A helix offers a binder little free backbone to pair with, so it must be recognized through its side chains, whereas a loop can offer backbone hydrogen bonds if approached at the right distance. The site on this target, a methylated-DNA-protein-cysteine methyltransferase related protein, posed both problems to a nanobody. All structures and outcomes here came from computational prediction, and no binding was measured.

Target sequence: MEKPDSEPGEVPKHAAPSQPTASQTERCTALYAALAQVPAGCVVSYGELAAHAGLGRAARWVGRILSQLPDGTTLPWHRVICAGGRLGLPTGSHAGAEQRCRLRDEGVPVHNDRVDMPRYGWRPTEHSG

Starting nanobody: QVKLEESGGGLVQAGGSLRLSCAASGRTFGIDSMGWFRQTPGKERELVAAISISDGSTHYADSVKGRFTISRDNAKSTVYLQMNSLKPEDTAVYYCAAIDLPGAHVYWGPGTQVTVSS

Here is the predicted structure of the unmutated complex.
């Protein structure tokens, strides 16, 4: 199974664009809805999140959108990590430090920039209820 | 805070129809879109239909196109999902969602069960 070698981006929060397109509005709606469902104490990869949102193979696009989230968001972007459990945001960056802090506060250990995906990976609907 | 109240779920025979309603109340001025999601046993929660509050454009999952119609009232505080030609595979818990895109926040309803019997 190939894994994209996407570089984790710095998370610069820019001023909102003047208006979203209808296509972007629909895709962001699905992404935000899927992300809002990821519970504290769990993590999900960019690609898995895209799949849960019904967006197909869109890990790079997800990463770009998450990097643009406004300050003060209640969406749990910190719960999104690279495939295989690696944290893509650098420890020395503001966003990377925040991500690690919030994950640890939620009881998700981070060791050597990795999370134990078998234990902490989010599996929505793996059970019937 | 935005609160969502769903209604209209229930038991219906295959080939029948139901209309779901979702009333939004509270601080709704920042909501950019509303939609319906459903969760079937053993599956992930999936988008069924969405409507943009600003221009009324709609989006549907392929599995419901031509059978379901999303709409909203004139006050834009209530969204409906008209479900026609229902199939047993449409059985799910249906959730209303309201999405604040600039604030990056999603509000969910409590969900309503739809059961389609053969």
């Amino acid at each position: 199974m190939e894994k994209p070698d996407s570089e984790p981006g710095e998370v610069p929060k820019h001023a909102a664009p003047s208006q979203p397109t209808a296509s972007q509005t629909e895709r962001c709606t699905a992404l935000y809805a899927a992300l809002a469902q990821v519970p504290a104490g769990c993590v999900v990869s960019y690609g898995e999140l895209a799949a849960h949102a019904g967006l197909g193979r869109a890990a790079r696009w997800v990463g770009r959108i998450l990097s643009q989230l406004p300050d003060g968001t209640t969406l749990p972007w910190h719960r999104v990590i690279c495939a295989g459990g690696r944290l893509g945001l650098p420890t020395g960056s503001h966003a990377g430090a925040e991500q690690r802090c919030r994950l640890r506060d939620e009881g998700v250990p981070v060791h050597n920039d990795r999370v134990d995906m078998p234990r902490y990976g989010w599996r929505p609907t793996e059970h019937s209820g | 805070q935005v609160k969502l109240e769903e209604s209209g779920g229930g038991l219906v025979q295959a080939g029948g129809s139901l209309r779901l309603s979702c009333a939004a109340s509270g601080r709704t001025f920042g909501i950019d879109s509303m939609g319906w999601f459903r969760q079937t046993p053993g599956k992930e929660r999936e988008l069924v239909a969405a409507i943009s509050i600003s221009d009324g454009s709609t989006h549907y999952a392929d599995s419901v196109k031509g059978r379901f119609t999303i709409s909203r009232d004139n006050a834009k505080s209530t969204v409906y999902l008209q479900m026609n030609s229902l199939k047993p595979e449409d059985t799910a818990v249906y959730y209303c969602a309201a999405i604040d895109l600039p604030g990056a926040h999603v509000y969910w309803g409590p969900g309503t069960q739809v059961t389609v019997s053969s």

Residues are numbered sequentially along each chain, without an antibody numbering scheme. At the start, the binder's CDR3 loop lay against the target helix bearing Thr25, Cys28, Thr29, Tyr32 and Ala36, and reached the target loop from Pro70 to Leu75. The binder's framework met target Ala33, Gln37, His52 and Pro124. Each design was made by substituting binder residues in the best sequence so far, the incumbent, and was judged against it.

The predicted binding outcome for Ser57Glu + Leu101Phe + Gly103Tyr + Val106Ile, compared with the starting nanobody, was a loss. Binder Leu101 had rested on target Thr25, Cys28 and Tyr32, and binder Val106 on target Tyr32 and Ala36, while the other two positions only grazed the surface. The variant could not be placed reliably, so no single substitution could be blamed.

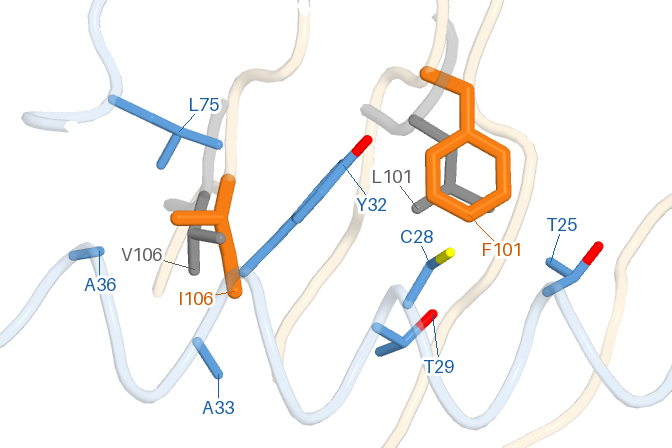
Leu101Phe and Val106Ile are shown near target Cys28, Tyr32 and Ala36, with old side chains gray, new ones orange and target residues blue. Only one of the repeated predictions is pictured each time, with dashes for its possible hydrogen bonds; the discussion ignores those that don't recur across predictions.

His59Gln + Ile99Tyr + Ala104Val + Val106Met was likely detrimental to binding. Binder His59 had touched target Glu26, and binder Ala104 had nestled against target Tyr32, Pro70 and Leu75. All three CDR3 substitutions added bulk where contact already existed, so crowding was plausible, although no dependable complex emerged to confirm it.

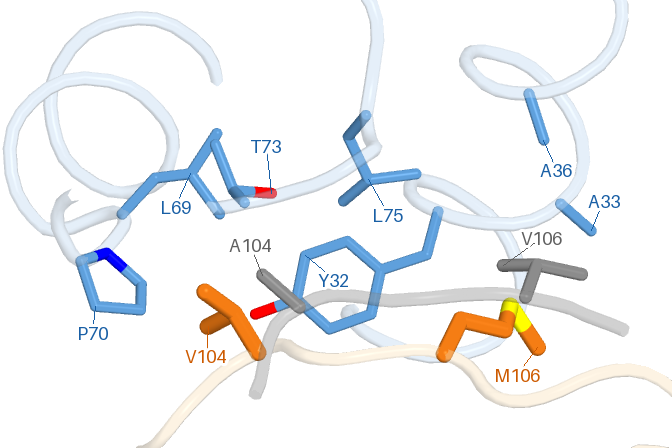
Ala104Val and Val106Met are shown with target Tyr32, Ala36, Pro70 and Leu75.

Introducing Ile99Lys + Asp100Glu lowered the predicted affinity. Binder Ile99 had lain against target Thr29, and binder Asp100 had brushed target Tyr32. Putting a charge where a hydrocarbon had been may have carried a desolvation cost, but the new contacts were uncertain.

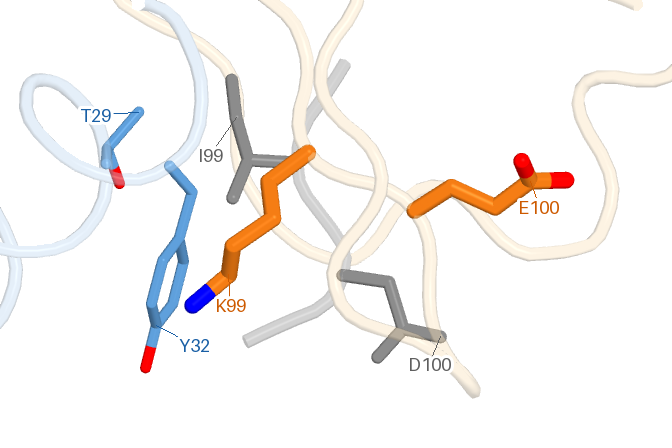
Ile99Lys and Asp100Glu appear beside target Thr29 and Tyr32.

For Ser33Val + Ser57Asp + Leu101Phe + Pro102Glu, the computed outcome was a large gain over the starting nanobody. Binder Phe101 kept the leucine's contacts with target Thr25, Cys28 and Tyr32, and its backbone gained a hydrogen bond to that tyrosine. In CDR1, Val33 gave up the serine's hydrogen bond to target Thr29, while binder Asp57 and Glu102 stayed peripheral. A broad aromatic ring may have seated CDR3 better on the helix, but Leu101Phe had also appeared in the unsuccessful first design and could not take sole credit. All four substitutions were carried forward.

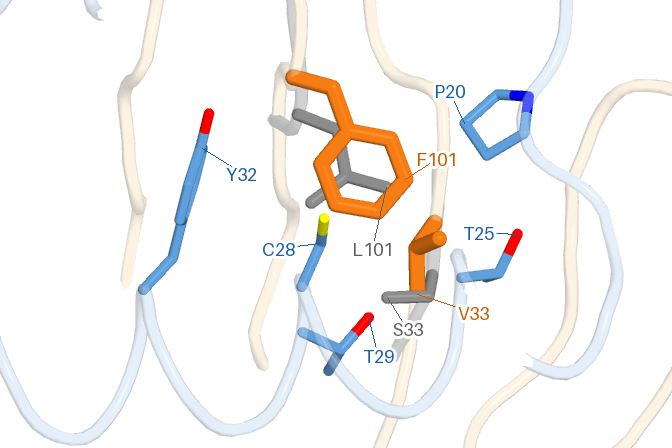
Leu101Phe and Ser33Val are shown with target Thr25, Cys28, Thr29 and Tyr32.

Relative to this new incumbent, Phe101Tyr + Val106Ser was predicted to be strongly detrimental. Both original side chains had presented nonpolar surfaces to the helix around target Tyr32, and both replacements brought hydroxyl groups, which are costly to bury without a partner. That explanation remained an inference, since the variant found no convincing position.

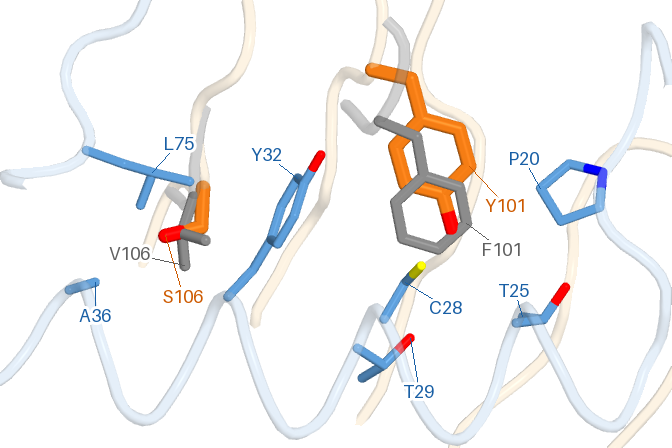
Phe101Tyr and Val106Ser are overlaid on the incumbent's pose, near target Cys28, Tyr32 and Ala36.

Introducing Ser54Tyr + Gly103Phe sharply lowered the modelled affinity. Binder position 54 made no lasting contact either way, and binder Phe103 merely skimmed the target loop around Pro70. Meanwhile, the backbone of binder Phe101 lost its hydrogen bond to target Tyr32. Glycine permits backbone angles that other residues disfavor, so replacing it may have distorted CDR3.

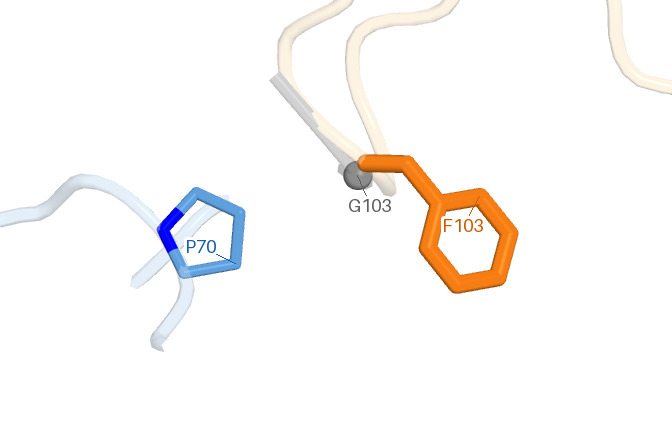
Gly103Phe is shown beside target Pro70.

The predicted outcome for Ile99Thr alone was a large loss. In the incumbent, the isoleucine lay against target Thr29 and Tyr32. Threonine is similarly branched but smaller and more polar, so the result suggested that nonpolar surface mattered here, even though the variant's own contacts were unresolved.

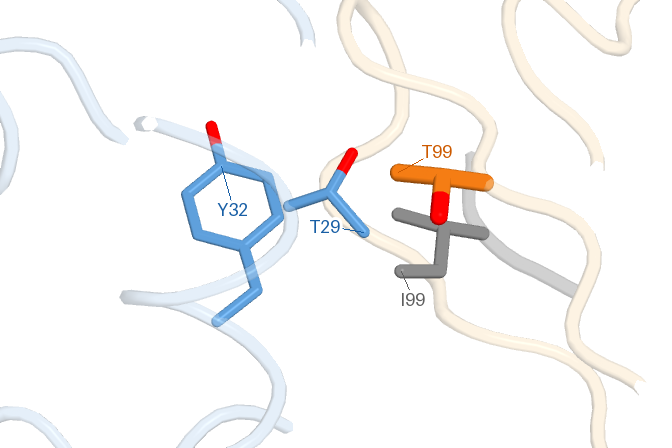
Ile99Thr is shown with target Thr29 and Tyr32.

Asp100Gln + Ala104Thr was likely very harmful to binding. Binder Ala104 had fitted among target Tyr32, Pro70, Thr73 and Leu75, with its backbone hydrogen-bonded to that threonine. A branched side chain might have obstructed this close approach. Without a trustworthy complex, however, an effect of removing the charge at binder position 100 was also possible.

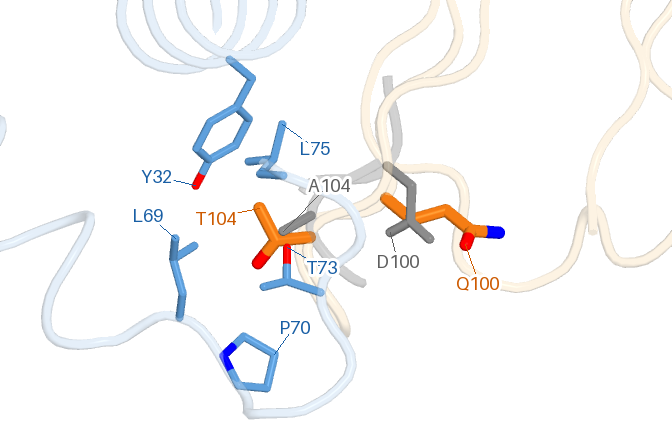
Ala104Thr and Asp100Gln appear with target Tyr32, Pro70, Thr73 and Leu75.

Introducing Phe101Asn + Ala104Tyr greatly reduced the expected affinity. The pair replaced the ring facing the target helix with a small polar amide and put a large ring where a methyl group had faced the target loop. Lost packing, crowding or both could have been responsible, as the binding geometry was left undefined.

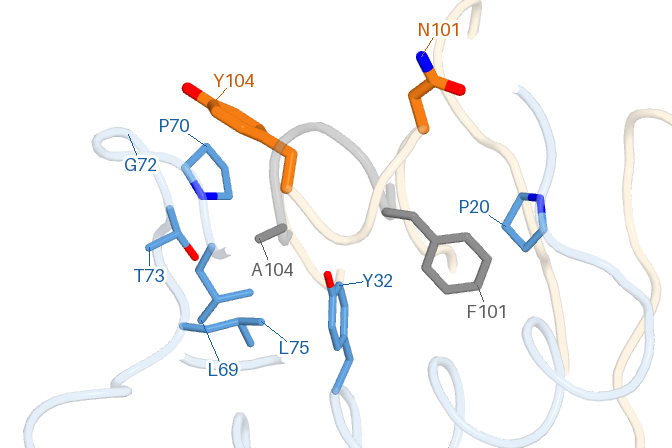
Ala104Tyr and Phe101Asn are superimposed on the incumbent's pose, near target Tyr32, Pro70 and Leu75.

For Ser54Asn, the predicted outcome was a wash. Neither side chain at this CDR2 position held a steady contact with the target, so an exchange of small polar groups presumably had little to disturb. The incumbent kept its serine.

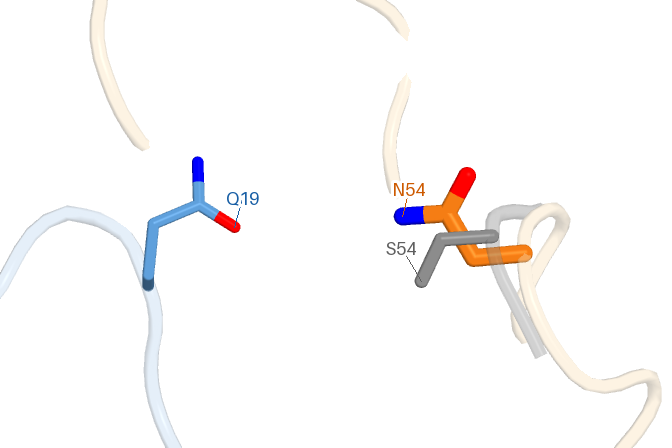
Ser54Asn is shown with target Gln19.

Gly30Ser + His59Met was predicted to be highly beneficial. Binder position 30 remained out of contact. Binder Met59 still lay against target Glu26, although the hydrogen bond that histidine had made there in the incumbent was gone. Elsewhere, binder Ala104 gained a backbone-to-backbone hydrogen bond with target Thr74, and binder Trp108 lost its contact with target Ala33. These changes suggested that the nanobody had settled differently, without revealing which substitution was responsible. Both entered the incumbent.

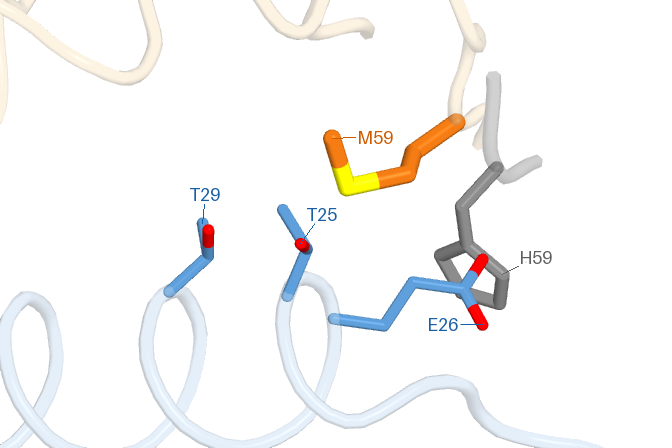
His59Met is shown with target Thr25, Glu26 and Thr29.

Introducing Asp57Ser + Met59His + Asp100Glu + His105Ser lowered the computed affinity substantially. Binder His105 had leaned on target Thr73 and Thr74 and hydrogen-bonded to the latter, and the shorter serine kept none of this. The restored binder His59 only brushed target Glu26, while contacts at binder positions 57 and 100 were unchanged. A weaker hold on both loop and helix was the likeliest reading.

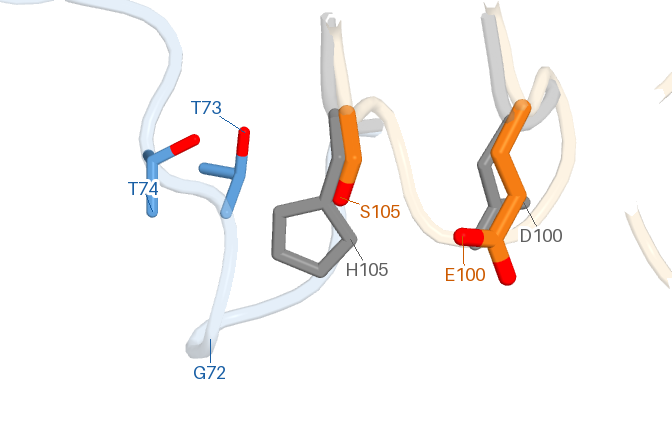
His105Ser and Asp100Glu appear with target Gly72, Thr73 and Thr74.

The predicted binding outcome for Ala104Gly was a gain. Removing the methyl group sacrificed packing against target Tyr32 and Pro70, and binder Lys43 also lost contact with target His127, yet the backbone hydrogen bonds to target Thr73 and Thr74 survived. The contacts alone did not explain the improvement. Glycine may have allowed those bonds with less strain, which would fit the losses in every design with a larger residue here. The substitution was retained.

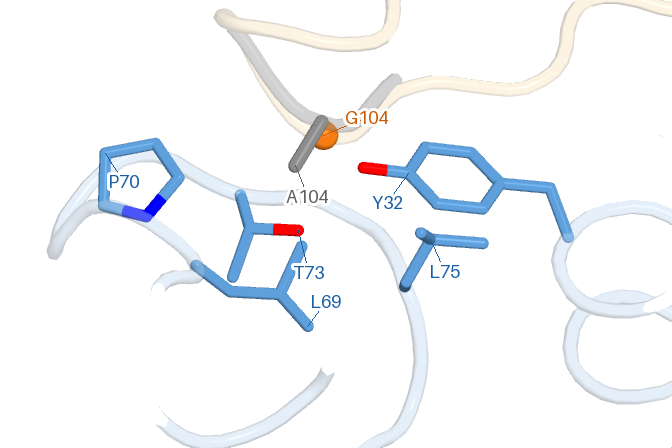
Ala104Gly is shown among target Tyr32, Pro70, Thr73 and Leu75.

Ile99Arg was likely to be severely detrimental relative to that incumbent. A long, charged side chain replaced the compact hydrocarbon against target Thr29 and Tyr32, and no reliable arrangement resulted. Together with the threonine result and the designs containing lysine or tyrosine, this pointed to a preference for a medium-sized nonpolar residue.

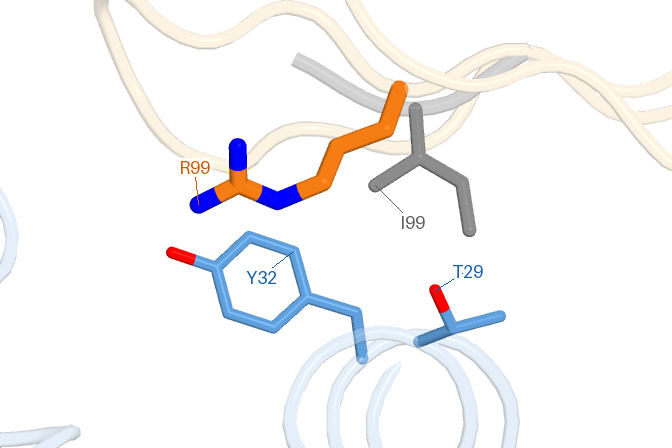
Ile99Arg is overlaid on the incumbent's pose beside target Thr29 and Tyr32.

Introducing Met59Lys + His105Tyr markedly lowered the predicted affinity. The incumbent's Met59 had touched target Glu26 and Thr29, whereas lysine reached only the glutamate. Binder Tyr105 kept contact with target Thr74 and hydrogen-bonded to the backbone of target Gly72, but gave up the histidine's bond to target Thr74 and its packing on target Thr73. Binder Arg45 also lost its backbone hydrogen bond to target Gln37. A complementary charge and a new hydrogen bond apparently did not repay these losses.

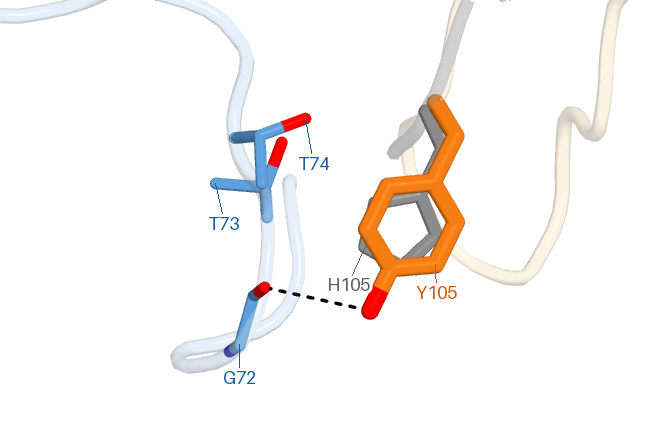
His105Tyr is shown with target Gly72, Thr73 and Thr74.

The best design overall therefore carried Gly30Ser + Ser33Val + Ser57Asp + His59Met + Leu101Phe + Pro102Glu + Ala104Gly. It was predicted to bind far better than the starting nanobody, and its interface was modelled with confidence.

Final sequence: QVKLEESGGGLVQAGGSLRLSCAASGRTFSIDVMGWFRQTPGKERELVAAISISDGDTMYADSVKGRFTISRDNAKSTVYLQMNSLKPEDTAVYYCAAIDFEGGHVYWGPGTQVTVSS

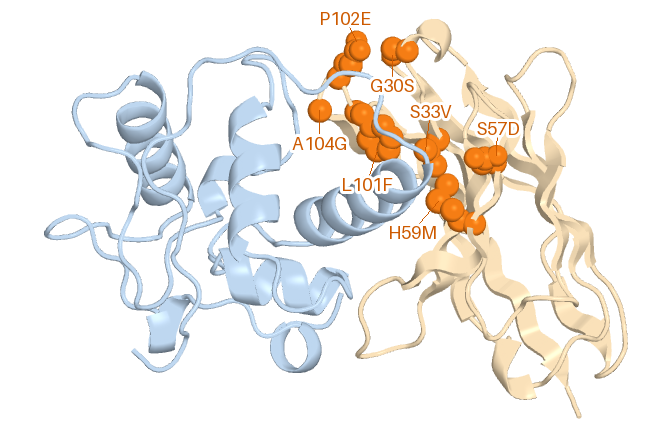
The whole final complex is shown with the target pale blue, the binder pale orange and side chains that differ from the start as orange spheres.

The predictions favored a binder that covered the target helix around Thr29 and Tyr32 with nonpolar side chains: isoleucine at binder position 99, phenylalanine at 101, valine at 106 and methionine at 59. Of these, only the isoleucine was tested by single substitutions. At the target loop, they favored binder Gly104, whose backbone bonded to target Thr73 and Thr74, followed by binder His105, which supplied both packing and a hydrogen bond. The binder's framework completed the interface, with Phe37 on target Ala33, Glu44 on target His52 and Pro124, and Arg45 on target Gln37.

The clearest change to avoid was a polar or charged residue at binder position 99. Designs with several substitutions also argued, less directly, against bulk at binder positions 103 and 104, added polarity at 101 and 106, and replacement of the histidine at 105.